User: The target is an HPr domain-containing protein from the bacterial candidate phyla, possibly just one domain of it, and the binder is a nanobody.

Target sequence: MIREKITILNENGLHALPASRFVRLAEKFKSDVTIAKDDVEVSGKSIMGILTLACEKGSKVVLTTSGDDEEKAMNALRKILEGQD

Starting nanobody: EVQLVESGGGLVKPGGSLRLSCAASGFTFSDYSMAWFRQAPGKEREFVSAILTDGSPLYARSVKGRFTISRDNAKNSLYLQMNSLRAEDTAVYYCAAVENGGLVLRPEAQEYWGQGTLVTVSS

Here is the predicted structure of the unmutated complex.
Amino acid sequence: MIREKITILNENGLHALPASRFVRLAEKFKSDVTIAKDDVEVSGKSIMGILTLACEKGSKVVLTTSGDDEEKAMNALRKILEGQD
Amino acid sequence: EVQLVESGGGLVKPGGSLRLSCAASGFTFSDYSMAWFRQAPGKEREFVSAILTDGSPLYARSVKGRFTISRDNAKNSLYLQMNSLRAEDTAVYYCAAVENGGLVLRPEAQEYWGQGTLVTVSS
């Protein structure tokens, strides 16, 4: 299990399009993916859950990946949150 | 008339379990995000869990892994299975609803509220 505190640097946060890209990428990994903001946790594979967090640029989140491909999942998903991809 | 009626509260020892139910009527249940909030004495109402219209659950970190939210749209019912209860879970638990797309995490955004059911976790 890998857990990282990440500040979202993507200009549009995790709204609409970035949220969709995050979920689609997360679904490609076998690892469980969760993201938390303000002590509320959602599945990183749930588009409606991600949108409910209302993450904006500057939001501090905790991203967790757990499974056989957890390191690849963390690396790929961090890039989306940090505005790389 | 919209009604949300909670049931299943009670007194339980630490480590015990309770299952809360909320019966909804007067609106199209499947169009609403449903949530549980709780309020302990002297504290503000806080988010516990929600289940969105697509069935996606959300949990406060303090209850994740111990509580399971579910809904049955055919029965217009919302449930909260509470396991491994702790003294800090003692509160009045409220069922709440907001239409799809609403701010399910915010108490002030909820359109409908139940009257609450008391959960007491004590030795």

What is the site like?

Model: The target offers a helical patch, with Met48, Gly49, Leu51 and Thr52, beside a strand carrying Val40, Glu41, Val42 and Ser43. Its Asp39 and Ser46 lie in loops. Numbering is sequential along each chain, not by an antibody scheme. The structures and the effect of each mutation are inferred from computer predictions, not measured.

User: The first trial puts L58Y and Y59R into CDR2. True or false: they would cost the nanobody some binding.

Model: True, predicted binding falls below that of the starting design, our baseline. Binder position 58 gains an aromatic ring, while 59 trades one for a positive charge. Neither design has a reliable placement on the target, so contacts cannot explain the loss.

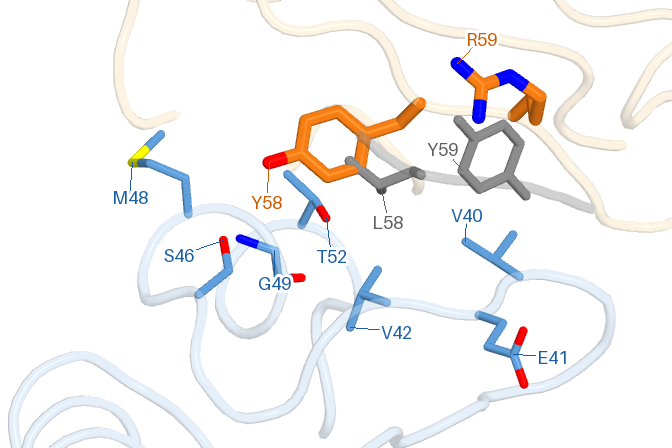
L58Y and Y59R near target Val40, Glu41, Val42 and Thr52, with old side chains gray, new ones orange and target residues blue. Throughout, dashed lines are the polar contacts of just the one model drawn; the description keeps to bonds found in a majority of the models.

User: Is it correct that S33P in CDR1, with L58A in CDR2, outperforms the baseline?

Model: Incorrect; it is predicted to underperform. Proline restricts the backbone and alanine removes most of a hydrophobic side chain, but with the binding geometry still uncertain, neither can be singled out.

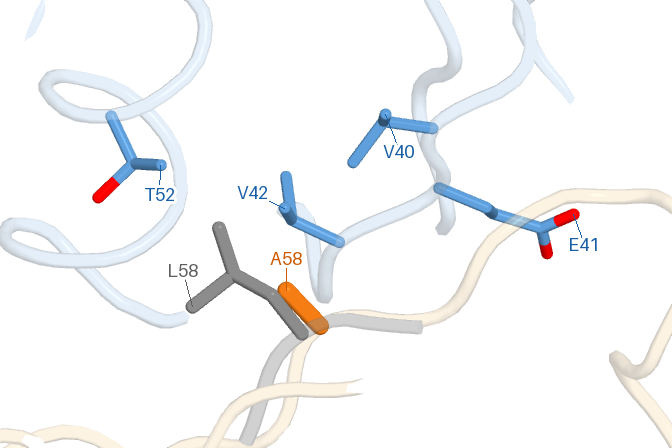
L58A with target Val40, Glu41, Val42 and Thr52.

User: Does S56G in CDR2, with N100G in CDR3, beat the baseline?

Model: No, its computed binding is weaker. Two polar side chains give way to glycine, which may loosen the loops. That is only an inference, as there is no dependable pose to inspect.

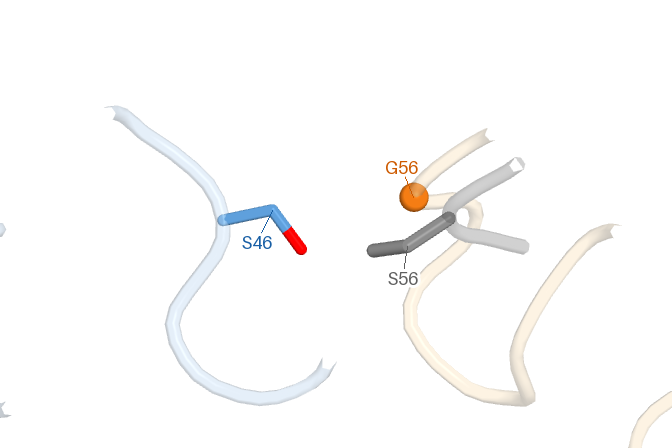
S56G with target Ser46.

User: Suppose Y59R in CDR2 and G102L in CDR3 were present. Would this be a poorer binder?

Model: No, a better one by prediction, and the nanobody now settles into a defined position. Its Arg59 forms a salt bridge with target Glu41, and their backbones share a hydrogen bond. Its Leu102 rests against target Met48 and Leu51, offering nonpolar surface that glycine lacks. Both strand and helix are engaged, though the credit cannot be divided. Both mutations enter the baseline.

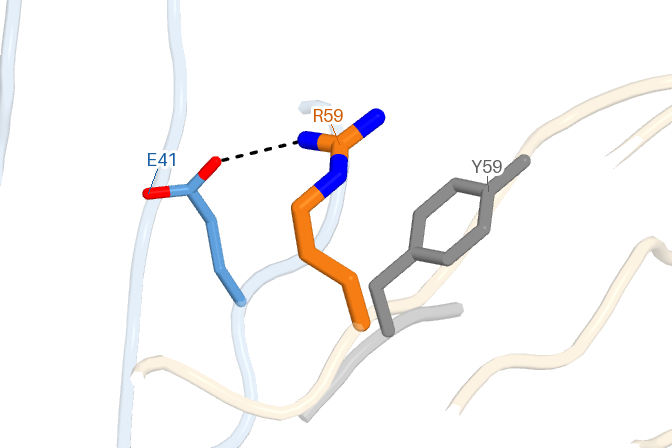
Y59R with target Glu41.

User: Categorise G101F in CDR3: affinity-enhancing, affinity-reducing or affinity-neutral.

Model: Affinity-enhancing in the prediction, by a large margin. Binder Gly101 only grazes target Met48 and Thr52, whereas Phe101 packs against both and against Leu51. The ring probably helps by covering this largely hydrophobic face of the helix. Nearby, target Met48 loses its contact with binder Leu102 and gains one with binder Asp54. G101F joins the baseline.

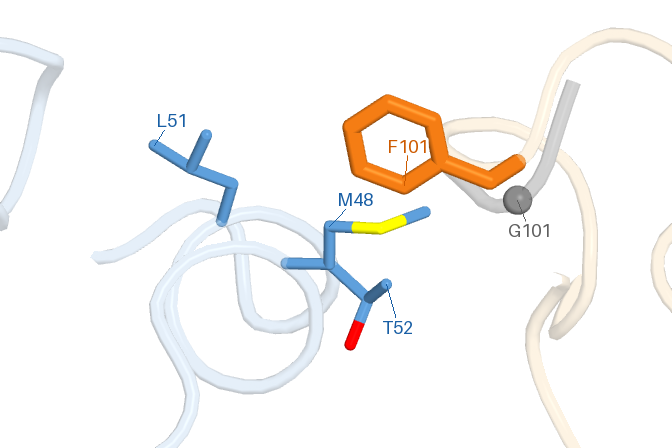
G101F with target Met48, Leu51 and Thr52.

User: What would you expect from P57N and L58N in CDR2?

Model: Expect much weaker binding. Binder Leu58 packs against target Val42 and Thr52; Asn58 keeps the former contact and hydrogen-bonds to the latter. Position 57 stays marginal. Elsewhere, binder Val104 reaches target Thr52, and binder Lys64 comes near the similarly charged target Arg3. That repulsion, or the cost of burying a polar amide, may outweigh the new contacts.

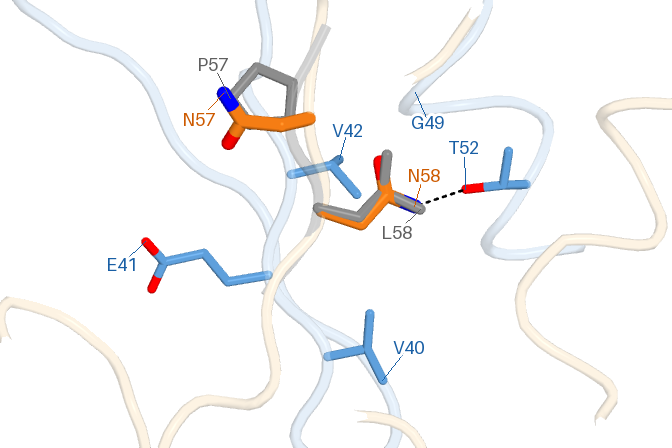
L58N and P57N with target Val40, Glu41, Val42 and Thr52.

User: True or false: L52Q and D54Q in CDR2 would cost some binding.

Model: True, and the predicted loss is large. In the baseline, binder Leu52 lies against target Met48 and Thr52, and binder Asp54 also meets Met48. With two glutamines, the nanobody no longer has a reliable pose. Losing leucine's hydrophobic cover is a plausible cause, but the trial does not separate the mutations.

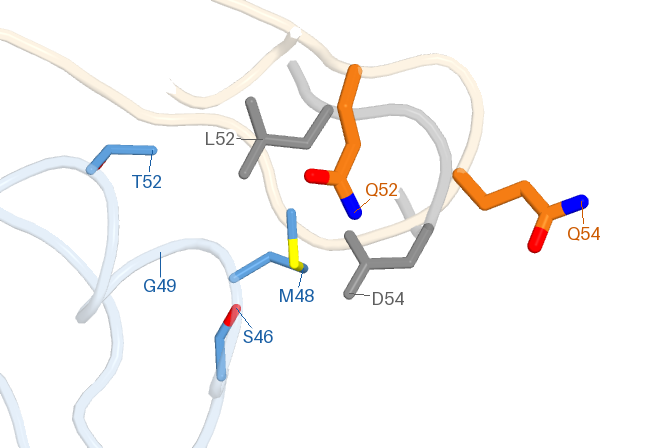
L52Q and D54Q with target Ser46, Met48, Gly49 and Thr52.

User: Is it correct that the variant with R59L and F101S outperforms the baseline?

Model: Incorrect; its modelled binding is far weaker. Binder Leu59 keeps the backbone hydrogen bond to target Glu41 but cannot form the salt bridge. Ser101 only brushes target Met48 and Thr52 and misses Leu51. Given how much the ring adds over glycine, its removal probably contributes.

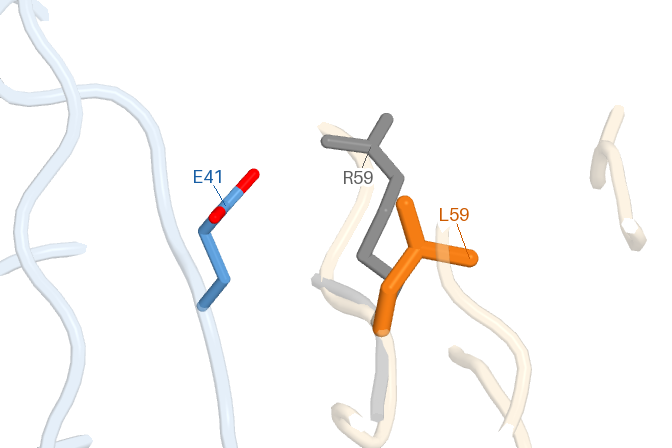
R59L with target Glu41.

User: Does L105N, in CDR3, outperform the baseline?

Model: No, it is predicted to do far worse. Binder Leu105 packs against target Val40, and with asparagine there the whole placement becomes uncertain. This mutation stands alone, so the position clearly matters to the prediction. A polar amide is probably a poor partner for valine's methyl groups.

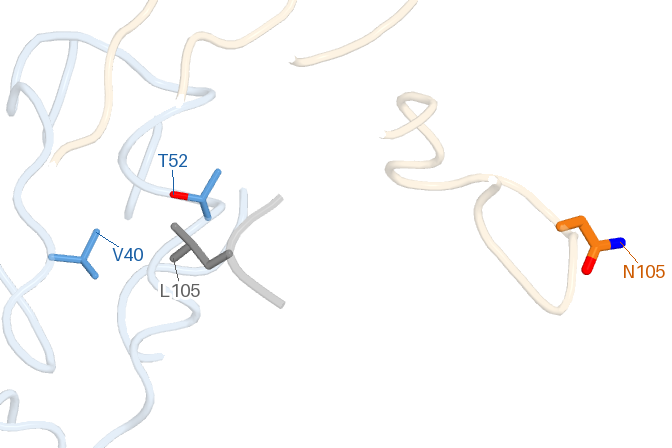
L105N laid onto the earlier design's pose, with target Val40 and Thr52.

User: Suppose L52I and D54T were present. Would the binder be poorer?

Model: Yes, much poorer, as computed. Binder Ile52 and Thr54 both still meet target Met48, but Ile52 lacks leucine's contact with target Thr52. Isoleucine is also hydrophobic yet branches closer to the backbone, so shape may matter here. Replacing Asp54 could also be responsible.

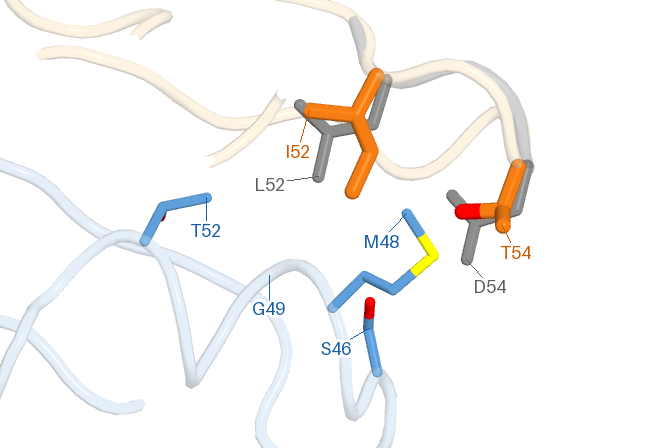
L52I and D54T with target Ser46, Met48, Gly49 and Thr52.

User: Categorise L58H with F101N: does the pair enhance affinity, reduce it or leave it alone?

Model: It sharply reduces predicted affinity. In the baseline, binder Leu58 covers target Val42 and Thr52, while Phe101 covers the helical patch. Both become more polar, and no trustworthy pose remains. Lost hydrophobic packing is a reasonable guess, without new contacts to confirm it.

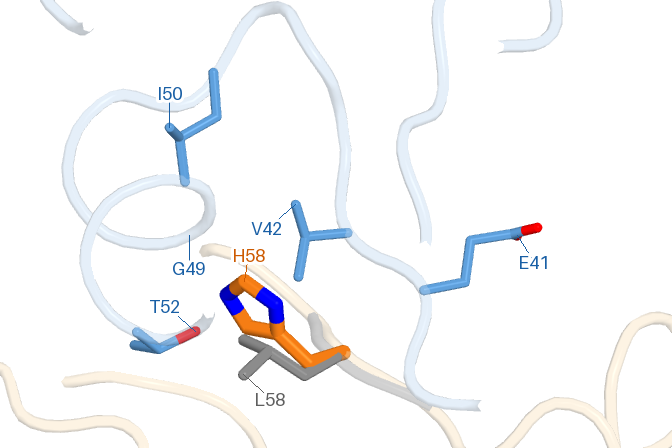
L58H laid onto the earlier design's pose, with target Glu41, Val42, Gly49 and Thr52.

User: What would you expect if P57V and L58A were applied?

Model: Expect stronger binding. The contacts do not readily explain it. Binder Val57, like the proline, only skims the target strand. Ala58 gives up leucine's packing on target Val42 and Thr52 for light contact with that strand, and Arg59 loses its salt bridge. Binder Val104 does gain packing on target Thr52, so the loops may seat differently, but that contact also appears in the unfavorable double-asparagine variant.

L58A fares worse earlier, alongside S33P in the starting design, so its partner or background evidently matters. P57V and L58A both enter the baseline.

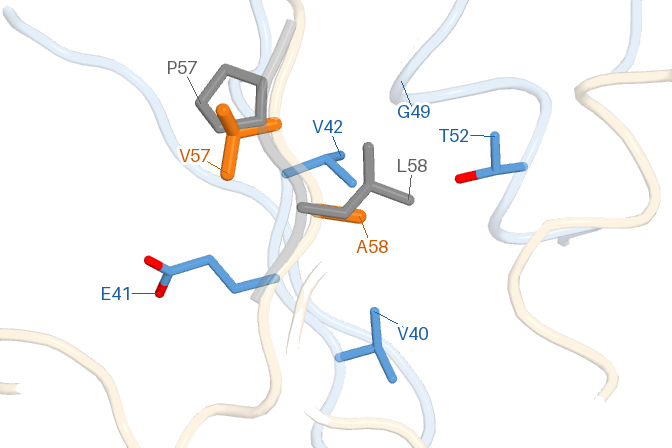
L58A and P57V with target Val40, Glu41, Val42 and Thr52.

User: True or false: R59I, with V104Y in CDR3, would cost some binding.

Model: True, much of the predicted binding is lost. Binder Ile59 retains the backbone bond to target Glu41. However, Tyr104 finds no stable contact where valine meets target Thr52, and binder Phe101 loses that threonine too. Tyrosine may be too bulky for the space, although a cost from Ile59 cannot be excluded.

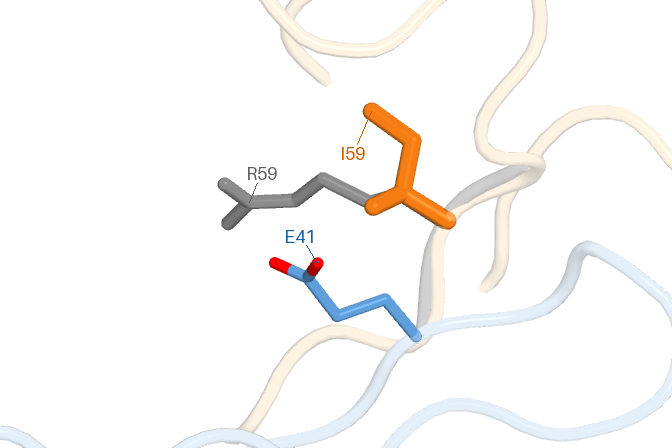
R59I with target Glu41.

User: Is it correct that F101H with L105S outperforms the baseline?

Model: Incorrect; it falls far short in the prediction. Binder His101 keeps target Met48 but lets go of Leu51 and Thr52. Ser105 hardly reaches target Val40, whereas leucine in this baseline packs on both Val40 and Thr52. The salt bridge from binder Arg59 to target Glu41 returns, but apparently cannot make up for the lost nonpolar packing.

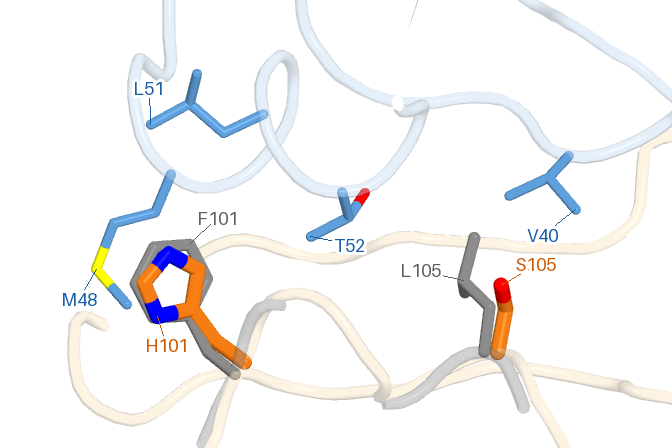
F101H and L105S with target Val40, Met48, Leu51 and Thr52.

User: Does the variant with R59L and L102D bind better than the baseline?

Model: No, it is modelled to bind far more weakly. Binder Leu59 preserves the backbone bond to target Glu41, but Asp102 makes only glancing contact with target Leu51, against which Leu102 packs. A carboxylate is costly to strip of water beside a hydrophobic side chain, which may explain part of the drop.

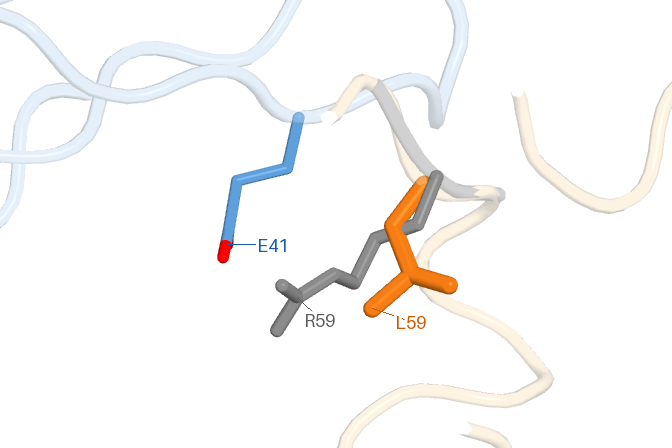
R59L with target Glu41.

User: Suppose R59H and L105Q were present. Would binding be poorer?

Model: Yes, predicted binding is poorer, despite added contacts. Binder His59 keeps the backbone bond and also packs on target Glu41. Gln105 still meets target Val40 and replaces packing on Thr52 with hydrogen bonds to its backbone and side chain. The cause is unclear, but such bonds may not repay those that glutamine gives up with water.

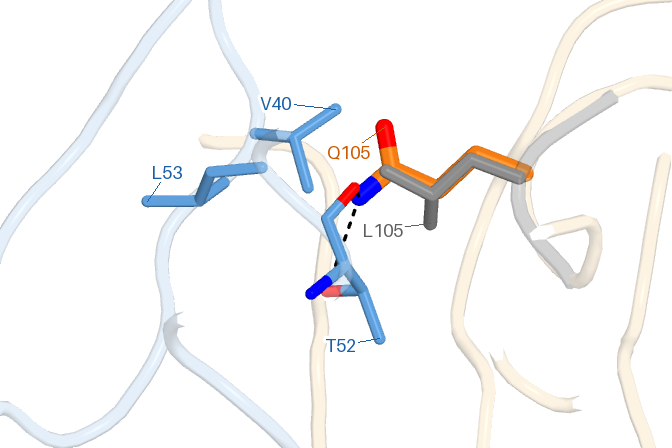
L105Q with target Val40, Thr52 and Leu53.

User: Categorise F101N alone: enhancing, reducing or neutral.

Model: Affinity-reducing, as computed. Binder Asn101 touches target Met48 but loses Leu51 and Thr52, and binder Val104 also comes away from that threonine. With no second mutation involved, this supports the idea that a small polar residue cannot cover the helix as phenylalanine does.

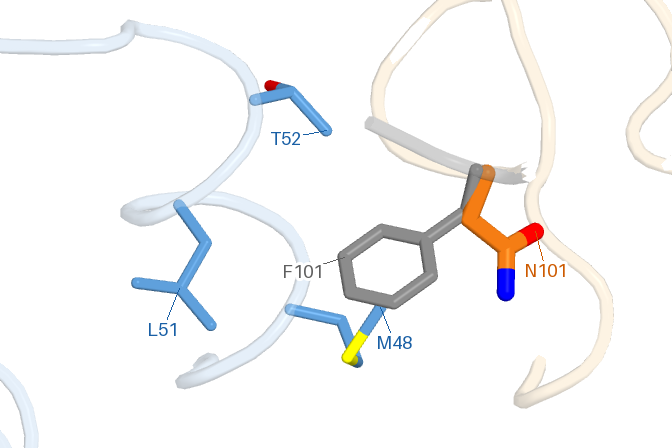
F101N with target Met48, Leu51 and Thr52.

User: What would you expect from R59K with F101I?

Model: Expect weaker binding. Binder Lys59 conserves the charge and the backbone bond to target Glu41. Ile101 packs on target Met48 and Leu51 but misses Thr52, which binder Leu105 also loses. Hydrophobicity without the ring's reach may be insufficient, though the lysine could share the blame.

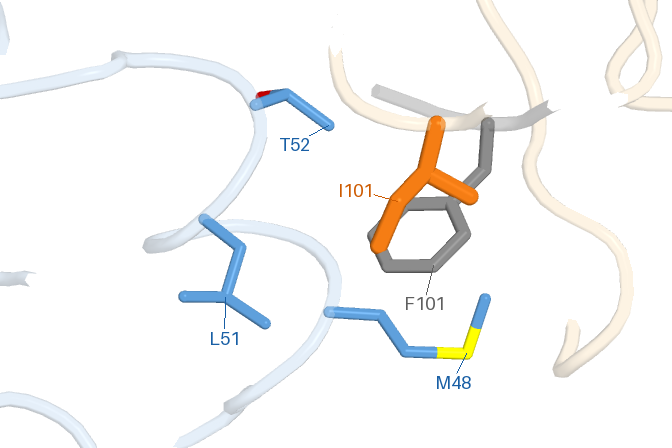
F101I with target Met48, Leu51 and Thr52.

User: Which design ranks best overall?

Model: The one carrying P57V, L58A, Y59R, G101F and G102L. Its predicted binding is far better than the starting design's, and its interface is modelled with confidence.

Final sequence: EVQLVESGGGLVKPGGSLRLSCAASGFTFSDYSMAWFRQAPGKEREFVSAILTDGSVARARSVKGRFTISRDNAKNSLYLQMNSLRAEDTAVYYCAAVENFLLVLRPEAQEYWGQGTLVTVSS

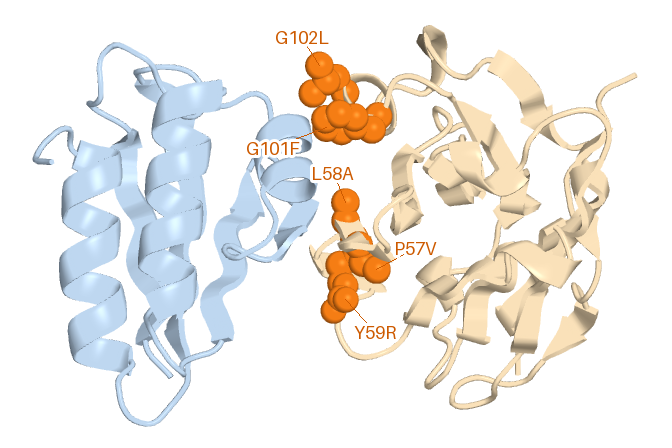
The whole final complex, with the target pale blue, the binder pale orange and side chains that differ from the start as orange spheres.

User: What does this target want from a binder?

Model: The predictions favor well-fitted hydrophobic cover for the target helix. Binder Phe101 spans target Met48, Leu51 and Thr52, supported by binder Leu52, Leu102 and Val104, while binder Leu105 links target Thr52 to Val40 on the strand. Single mutations make the clearest case for a large nonpolar ring at 101 and an aliphatic side chain at 105; the other preferences rest on paired changes.

Along the strand, the favored design makes backbone hydrogen bonds from binder Arg59 to target Glu41 and from binder Arg61 to target Asp39. Every variant replacing Arg59 ranks lower, though each carries another mutation. The nanobody framework contributes too: Arg61 and Lys64 form salt bridges with target Glu41, and Phe47 packs on target Val40, although no trial varies them. In CDR2, Ser56 hydrogen-bonds to target Ser46, Asp54 meets target Met48, and the small nonpolar pair Val57 and Ala58 is preferred.

The predictions argue against polar or charged replacements for the binder's hydrophobic contacts, even when they add hydrogen bonds, and more tentatively against extra bulk at 104 or altered branching at 52.